Interviewer: The target is a MoaD/ThiS family protein from Hadesarchaea archaeon, possibly one domain of it. Its sequence: MQITVKLSGGLEKIAGTREIKVTISEGETVDTIFLKLSRRYPRMVESLFDPITGEIAGKYEVLLNGRHLREGLYTKLKNRDELLLTPKEEPPATG
The binder is an 89-residue minibinder. Its starting sequence: SEEEREIEELVREIDSLIRQIFAAAKANDFPEMERLLRELERVVEEYKRKVKEAGVDETEANGAAELAEIMKEALARFKAEVEAAEAAQ

Backbone model:
Amino acid sequence: MQITVKLSGGLEKIAGTREIKVTISEGETVDTIFLKLSRRYPRMVESLFDPITGEIAGKYEVLLNGRHLREGLYTKLKNRDELLLTPKEEPPATG
Amino acid sequence: SEEEREIEELVREIDSLIRQIFAAAKANDFPEMERLLRELERVVEEYKRKVKEAGVDETEANGAAELAEIMKEALARFKAEVEAAEAAQ
């Protein structure tokens, strides 16, 4: 299945693109996407997740189809899902 | 192809090791984290070799090596912070 990852907040400069298509096996979770991105763009790892615990780094948030992740990095993905990686701001700034 | 299958197996092994390191970190098992990081380095070196032998793009293999170094540095920093905190008590 194919997942679209949209980048913002400086991540697009690291990747050289605003949007990445990632192919994964069916039934995979969000952490698989982050592991794939870490191999392609290792400089993004400190911006994406804690390299020791695997949790999403506090300065970024991940939205799945515009919504917060239900089970964090272990949220299951469907074909053609969209992940938005965006800077975390103080609560009222962006939606 | 068989080369692609071998590379895919190495990638799956790398991802498995990284997930195991995350689990060891949650258990505060620093010796296990260090053991897993050494194994990760070994597998990443084989991944780099296989990708180079296959003549395919090396970007992700080189990135995996950089990621392994980032994780080692993070572990070392965390251990140093724990030691410093204990010394201050």
Where do the two meet?

Designer: On the target, the site combines a helical stretch from Asp31 to Glu46 with a loop from Asp50 to Glu55. The binder covers it mainly with helices 1 and 3. Its Asp15 and Glu60 form salt bridges with target Arg39, and its Arg19 pairs with target Asp31. Binder Phe22 lies against the loop, while Leu67, Ile70 and Met71 supply greasy contacts. Every structure and binding outcome here is computed; no laboratory affinity measurement supports any of it.

Interviewer: How does the baseline move?

Designer: Each step edits the best design so far. If the variant is predicted to bind better, all its edits carry forward; otherwise the baseline stays.

Interviewer: Start with I21L+A64S+L67Y. Does the binder become less sticky toward the target?

Designer: Yes, much less sticky, by prediction. In the baseline, binder Leu67 on helix 3 rests against target Ser38 and Val45, Ala64 touches Arg39, and Ile21 only grazes Ile52. The variant has no reliable modelled pose, so its new contacts can't be read. The old ones don't explain so large a drop, and the edits can't be separated. The baseline stays.

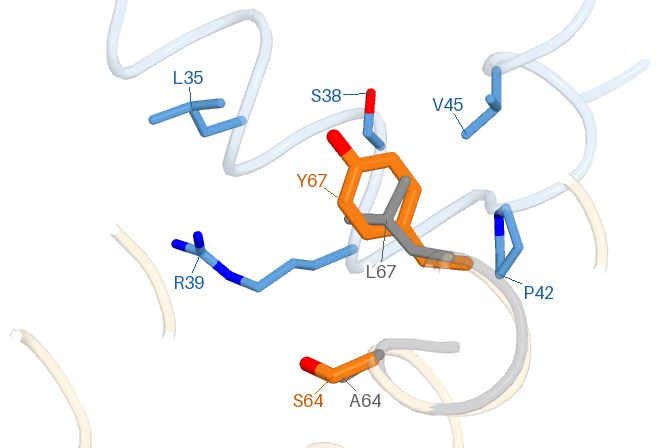
Binder edits L67Y and A64S near target Leu35, Ser38, Arg39, Pro42 and Val45; old side chains are gray, new ones orange and target residues blue. In every panel, a dashed line is a polar contact in that particular model; the text goes by what most predictions agree on, which may be fewer bonds.

Interviewer: Please excuse the basic question, but what does I18L+G63A+L67F do to affinity for the target?

Designer: It is predicted to reduce it, though less drastically. Binder Phe67 keeps Ser38 and Val45 and adds target Pro42, and Ala63 gains contact with Arg40 and Pro42. But Leu18 holds target Leu35 more loosely than Ile18 did, and binder Phe22 loses Ile52, Thr53 and Gly54. Losing that aromatic contact with the loop may outweigh the gains. The baseline stays.

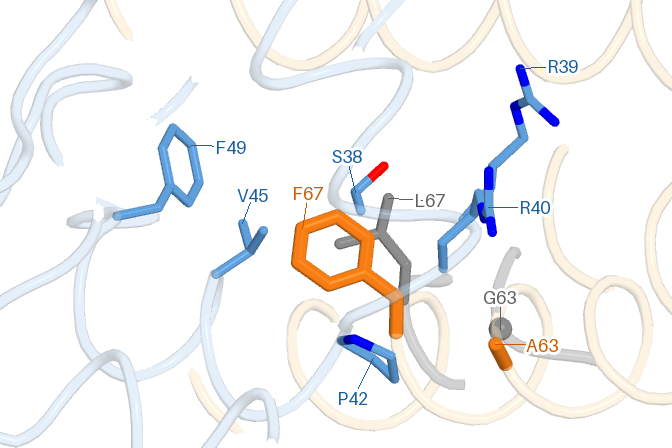
Binder edits L67F and G63A near target Ser38, Arg39, Arg40, Pro42, Val45 and Phe49.

Interviewer: Is it true that V11Y+G63E+M71Y would leave binding to the target unaffected?

Designer: No, predicted binding would drop sharply. Val11 and Gly63 make only light contacts, both touching target Arg39, while Met71 sits on Pro51. With the edits, the model can't place the binder dependably. A glutamate near an arginine looks reasonable on charge alone, so the contacts leave the failure unexplained. The baseline stays.

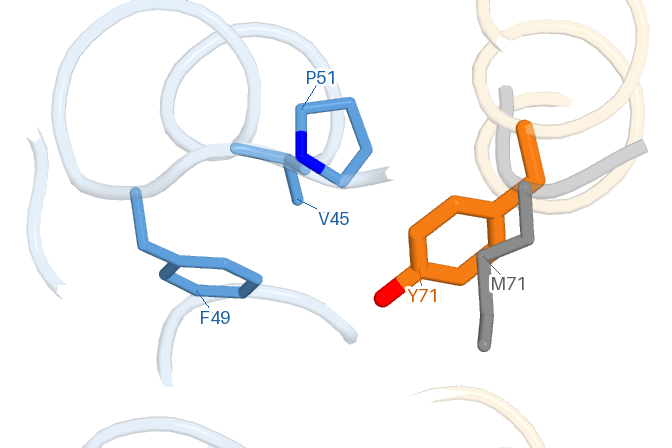
Binder edit M71Y near target Val45, Phe49 and Pro51.

Interviewer: Any binding benefit from A25G+T59I+A64S?

Designer: Yes, a plain predicted benefit, and all three edits join the baseline. Gly25 on helix 1 touches Ile52 and Thr53 only lightly, where Ala25 pressed on Ile52. Ile59 still grazes Arg39 and Arg40, and Ser64 loosens its hold on Arg39. Elsewhere, binder Phe22 gains Pro51 and Lys26 gains Thr53, while Ile70 loses Pro51 and Ala74 loses Ile52. The smaller residue at 25 may let helix 1 meet the loop differently, but no single edit can claim the gain.

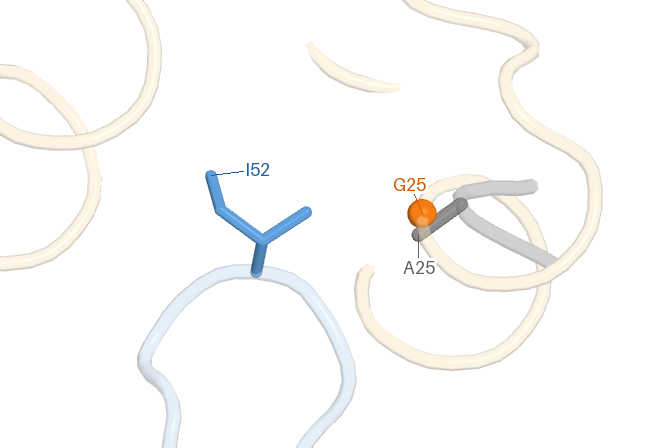
Binder edit A25G near target Ile52.

Interviewer: With R19H+F22Y+E66I, does the binder become less sticky?

Designer: Yes, far less sticky in the prediction. Binder Arg19 has a salt bridge with target Asp31, a hydrogen bond to Thr32 and contact with Leu35. Phe22 covers residues 51 to 54 of the loop, and Glu66 pairs with Arg43. The variant yields no dependable pose. Histidine is a less dependable positive charge than arginine, which may weaken the pairing with Asp31, but the other edits could matter too. The baseline stays.

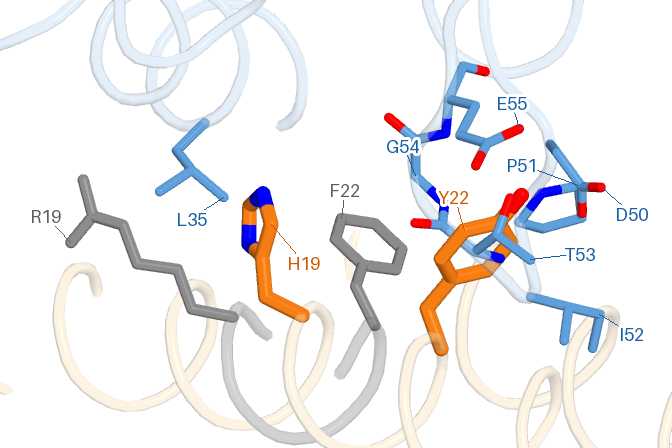
Binder edits F22Y and R19H, laid onto the earlier design's pose, near target Leu35 and residues Asp50 to Glu55.

Interviewer: What does E60K+E66V+A74Q do to affinity?

Designer: It is predicted to reduce it greatly. Binder Glu60 pairs with target Arg40 and lies along Arg39; Glu66 pairs with Arg43; Ala74 rests on Pro51. Once again the modelled complex is too uncertain to read. Lysine at 60 would put a positive charge beside two arginines, a likely source of repulsion, though the step doesn't isolate it. The baseline stays.

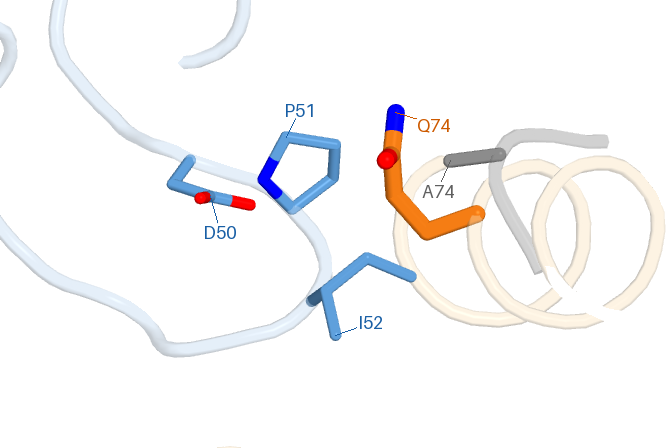
Binder edit A74Q, laid onto the earlier design's pose, near target Asp50, Pro51 and Ile52.

Interviewer: Would L67K+I70D+M71F leave binding unaffected?

Designer: No, a large predicted drop. Binder Leu67 lightly touches Ser38 and Pro42, Ile70 lies against Glu46, and Met71 brushes Pro51. None of the replacements can be seen in a trustworthy pose. Aspartate at 70 would bring a negative charge towards target Glu46, which probably hurts, but the blame may be shared. The baseline stays.

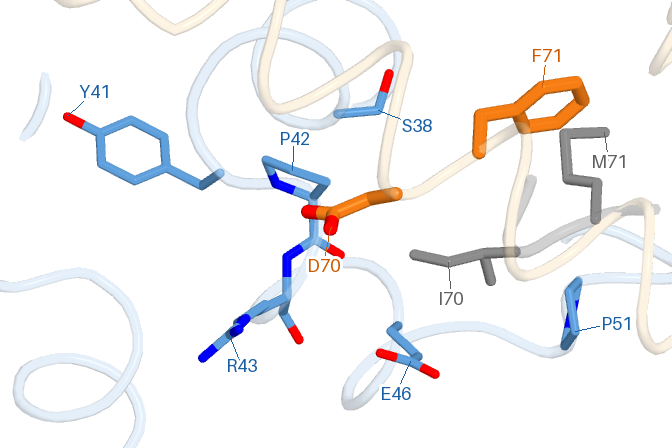
Binder edits I70D and M71F, laid onto the earlier design's pose, near target Ser38, Tyr41, Pro42, Arg43, Glu46 and Pro51.

Interviewer: Any benefit from V11M+R19S+K26E?

Designer: None. It's a serious liability by prediction. Arg19 is still the residue paired with target Asp31, and Lys26 lies against Thr53 and Glu55. Val11 only skims Arg39. The variant has no firm modelled placement. Serine is short and uncharged, so it can't replace arginine's salt bridge; that may contribute, alongside the charge reversal at 26. The baseline stays.

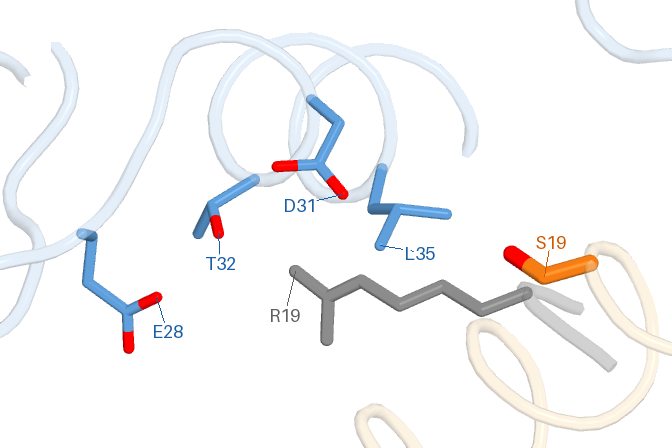
Binder edit R19S, laid onto the earlier design's pose, near target Glu28, Asp31, Thr32 and Leu35.

Interviewer: And V11E+R19Q+G63Y: less sticky?

Designer: Yes, much less, as predicted. Glutamine is polar but neutral, so it too would give up Arg19's salt bridge with target Asp31, a plausible part of the loss. Val11 and Gly63 make only slight contacts in the baseline, and the variant's own contacts can't be trusted. The baseline stays.

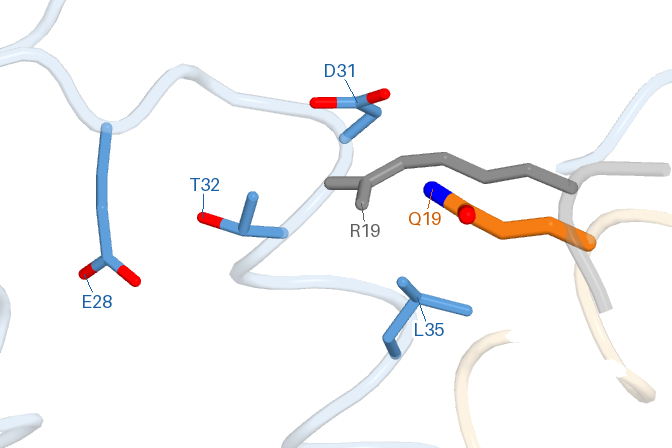
Binder edit R19Q near target Glu28, Asp31, Thr32 and Leu35.

Interviewer: What does G25A+V44I+E73R do to affinity? It reverses an accepted edit.

Designer: It is predicted to raise it, plainly, and all three carry forward. Binder Arg73 on helix 3 forms a salt bridge with target Glu46, where Glu73 had no steady contact. Opposite charges make that a credible contributor. Ala25 and Ile44 have no steady target contact. The whole pose also shifts: Asp15 moves from Leu35 to a salt bridge with Lys36, and Phe22 gives up Pro51 and Thr53. The gain therefore can't be pinned on Arg73.

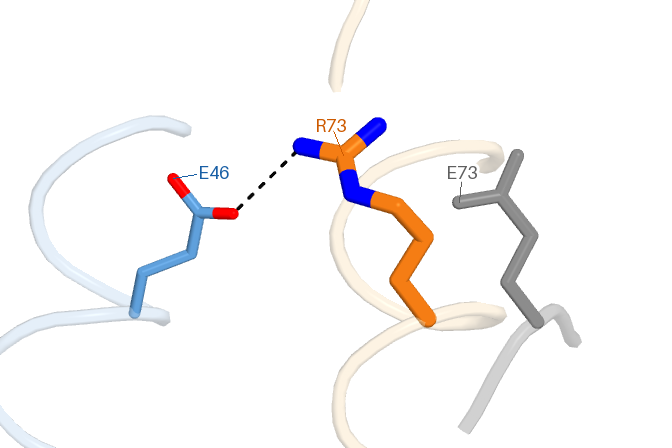
Binder edit E73R near target Glu46.

Interviewer: Would V11I+F22H+A25G leave binding unaffected?

Designer: Yes, essentially unaffected, by prediction. Binder His22 contacts Thr53 and Gly54, replacing Phe22's contacts with Phe49 and Ile56. Ile11 touches Arg39 more lightly than Val11. The pose shifts again: Lys26 gains Thr53 and Glu55, but Asp15 loses its salt bridge with Lys36. Gains and losses may roughly cancel. The baseline stays.

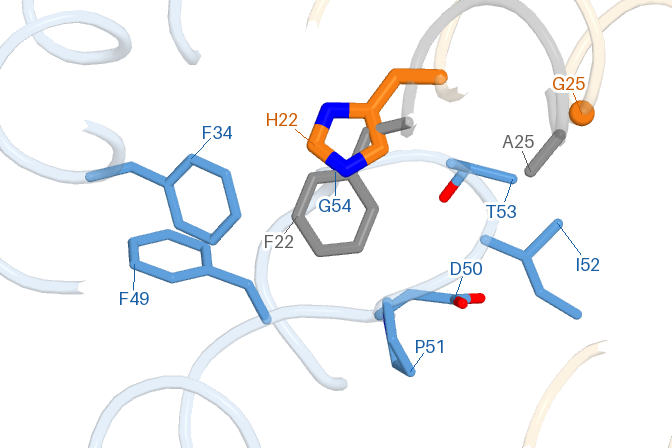
Binder edits F22H and A25G near target Phe34, Phe49, Asp50, Pro51, Ile52, Thr53 and Gly54.

Interviewer: Any benefit from F22H+A25G+L67Y, which keeps two of those edits?

Designer: Yes, a plain predicted benefit, and the trio enters the baseline. The His22 side chain now hydrogen-bonds to the backbone of target Pro51 and contacts Thr53 and Gly54. Tyr67 keeps Ser38 and Pro42 and adds Val45. Lys26 regains Thr53 and Glu55, while Val11 and Ile14 release Arg39. Tyrosine's larger aromatic ring may help it cover that patch, but the pose shifts, and no variant tests L67Y alone.

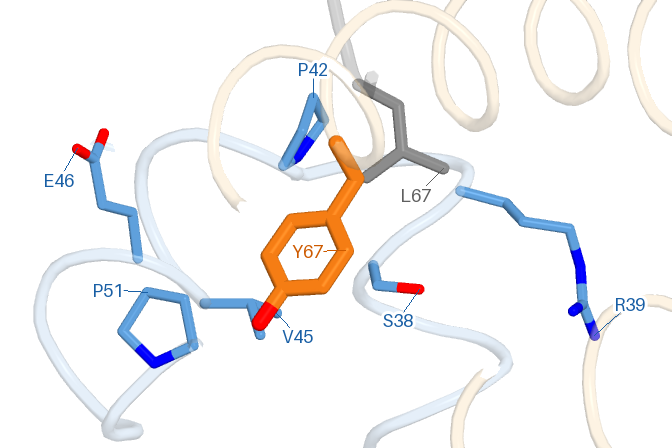
Binder edit L67Y near target Ser38, Arg39, Pro42, Val45, Glu46 and Pro51.

Interviewer: With Y47W+E60R+R77K, is the binder less sticky?

Designer: Yes, far less, in the prediction. Glu60 is again paired with target Arg40 and lying against Arg39. Arginine there would set like charges together, as lysine would, and that probably contributes. Tyr47 and Arg77 have only faint contacts, with Arg39 and Glu46. No pose for the variant is reliable. The baseline stays.

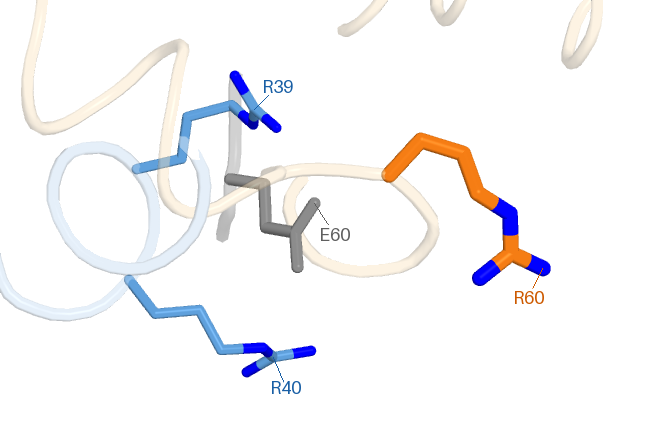
Binder edit E60R, laid onto the earlier design's pose, near target Arg39 and Arg40.

Interviewer: What does G25A+V56L+F78Y do to affinity?

Designer: It is predicted to leave it about the same. Ala25 makes firmer contact with Ile52 and Thr53, and Tyr78 reaches Ile52. Against that, Lys26 loses Thr53 and Glu55, and Met33 loses Ile52. Leu56, in a binder loop, has no steady contact. The exchange looks roughly even, and the baseline stays.

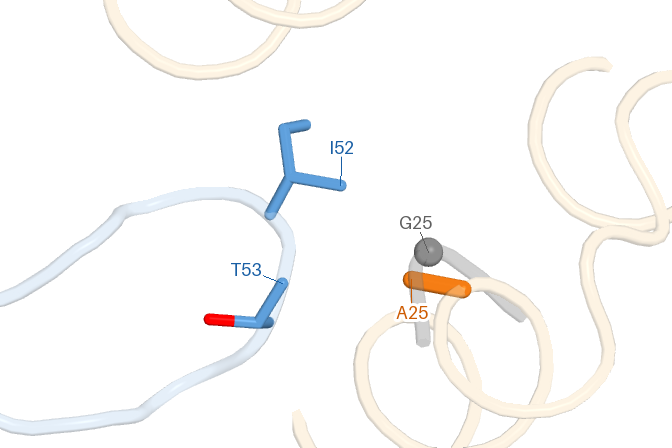
Binder edit G25A near target Ile52 and Thr53.

Interviewer: Would D15S+G63A+Y67H leave binding unaffected?

Designer: No, predicted binding would drop steeply. Binder Asp15 has a salt bridge with target Arg39 and contact with Leu35; neutral serine can't supply that charge pairing, a likely handicap. Tyr67's contacts with Ser38, Pro42 and Val45 are also put at risk. The model finds no convincing arrangement, so the edits can't be told apart. The baseline stays.

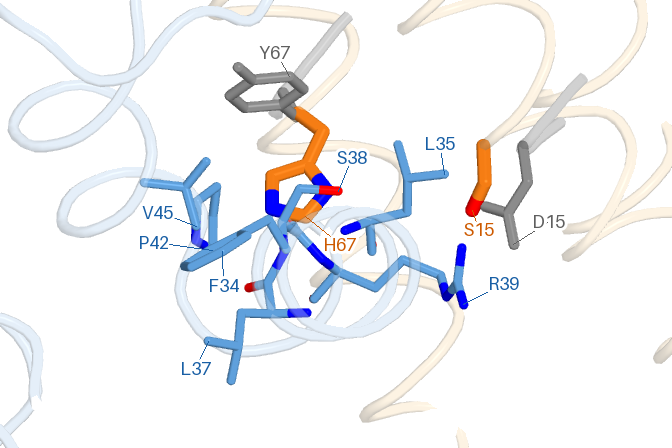
Binder edits Y67H and D15S, laid onto the earlier design's pose, near target Phe34, Leu35, Leu37, Ser38, Arg39, Pro42 and Val45.

Interviewer: Any benefit from H22Y+M33A+Y67L?

Designer: None. It's a plain liability by prediction. Tyr22 contacts Ile52, Thr53 and Gly54 but lacks His22's hydrogen bond to Pro51. Ala33 loses Met33's contact with Ile52, and Leu67 only brushes Ser38 and Pro42. Smaller side chains at 33 and 67 may cover less of the target. The baseline stays.

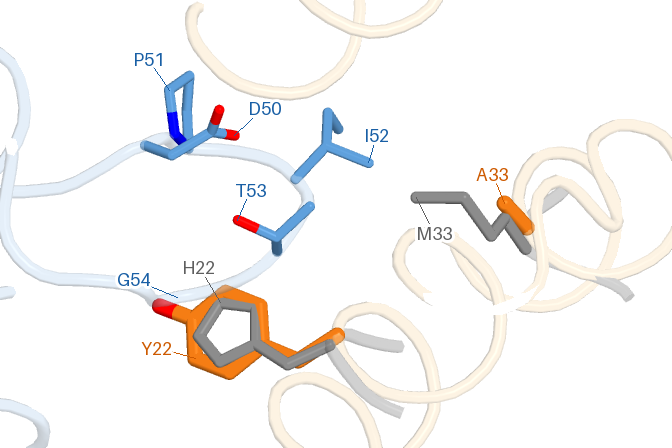
Binder edits H22Y and M33A near target Asp50, Pro51, Ile52, Thr53 and Gly54.

Interviewer: So which design finishes best?

Designer: The one set by F22H+A25G+L67Y, which also carries T59I, A64S, V44I and E73R. It is predicted to bind far better than the start, with a confident modelled interface. The Arg73 to Glu46 salt bridge seen earlier is not among its listed contacts, so that edit's role remains uncertain.
Final binder sequence: SEEEREIEELVREIDSLIRQIHAAGKANDFPEMERLLRELERVIEEYKRKVKEAGVDEIEANGSAEYAEIMKRALARFKAEVEAAEAAQ

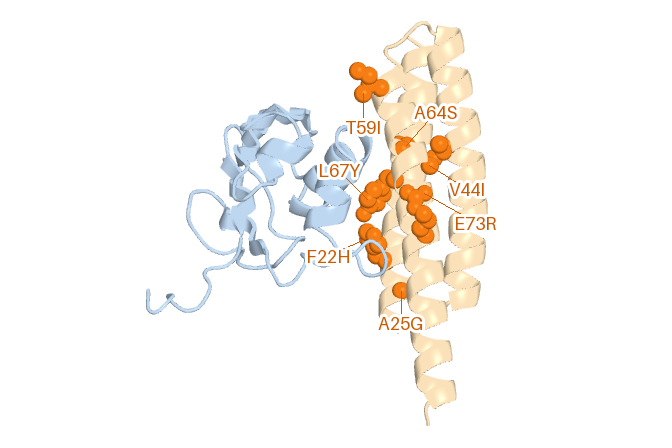
The whole final complex, with the target pale blue, the binder pale orange and the side chains changed from the start shown as orange spheres.

Interviewer: What does this target want from a binder?

Designer: The predictions favor matching its charges. Keep acids at binder 15 and 60 facing target Arg39 and Arg40, and arginine at 19 facing Asp31. Every step that replaces one of these fares far worse, though always alongside other edits.

Between those charges, the target offers a greasy patch around Leu35, Pro42, Val45 and Pro51. Ile18, Ile70 and an aromatic or greasy residue at 67 suit it. Tyrosine at 67 appears in both a failure and the best design, so its partners matter; lysine and histidine there appear only in failures. At the loop, histidine at 22 can hydrogen-bond to Pro51, while Met33 covers Ile52. Position 25 accepts glycine or alanine.

Avoid positive charge at 60 and negative charge at 70. Be wary of filling Gly63 or putting an aromatic at 71: every such step is predicted to lose, though none tests the edit alone.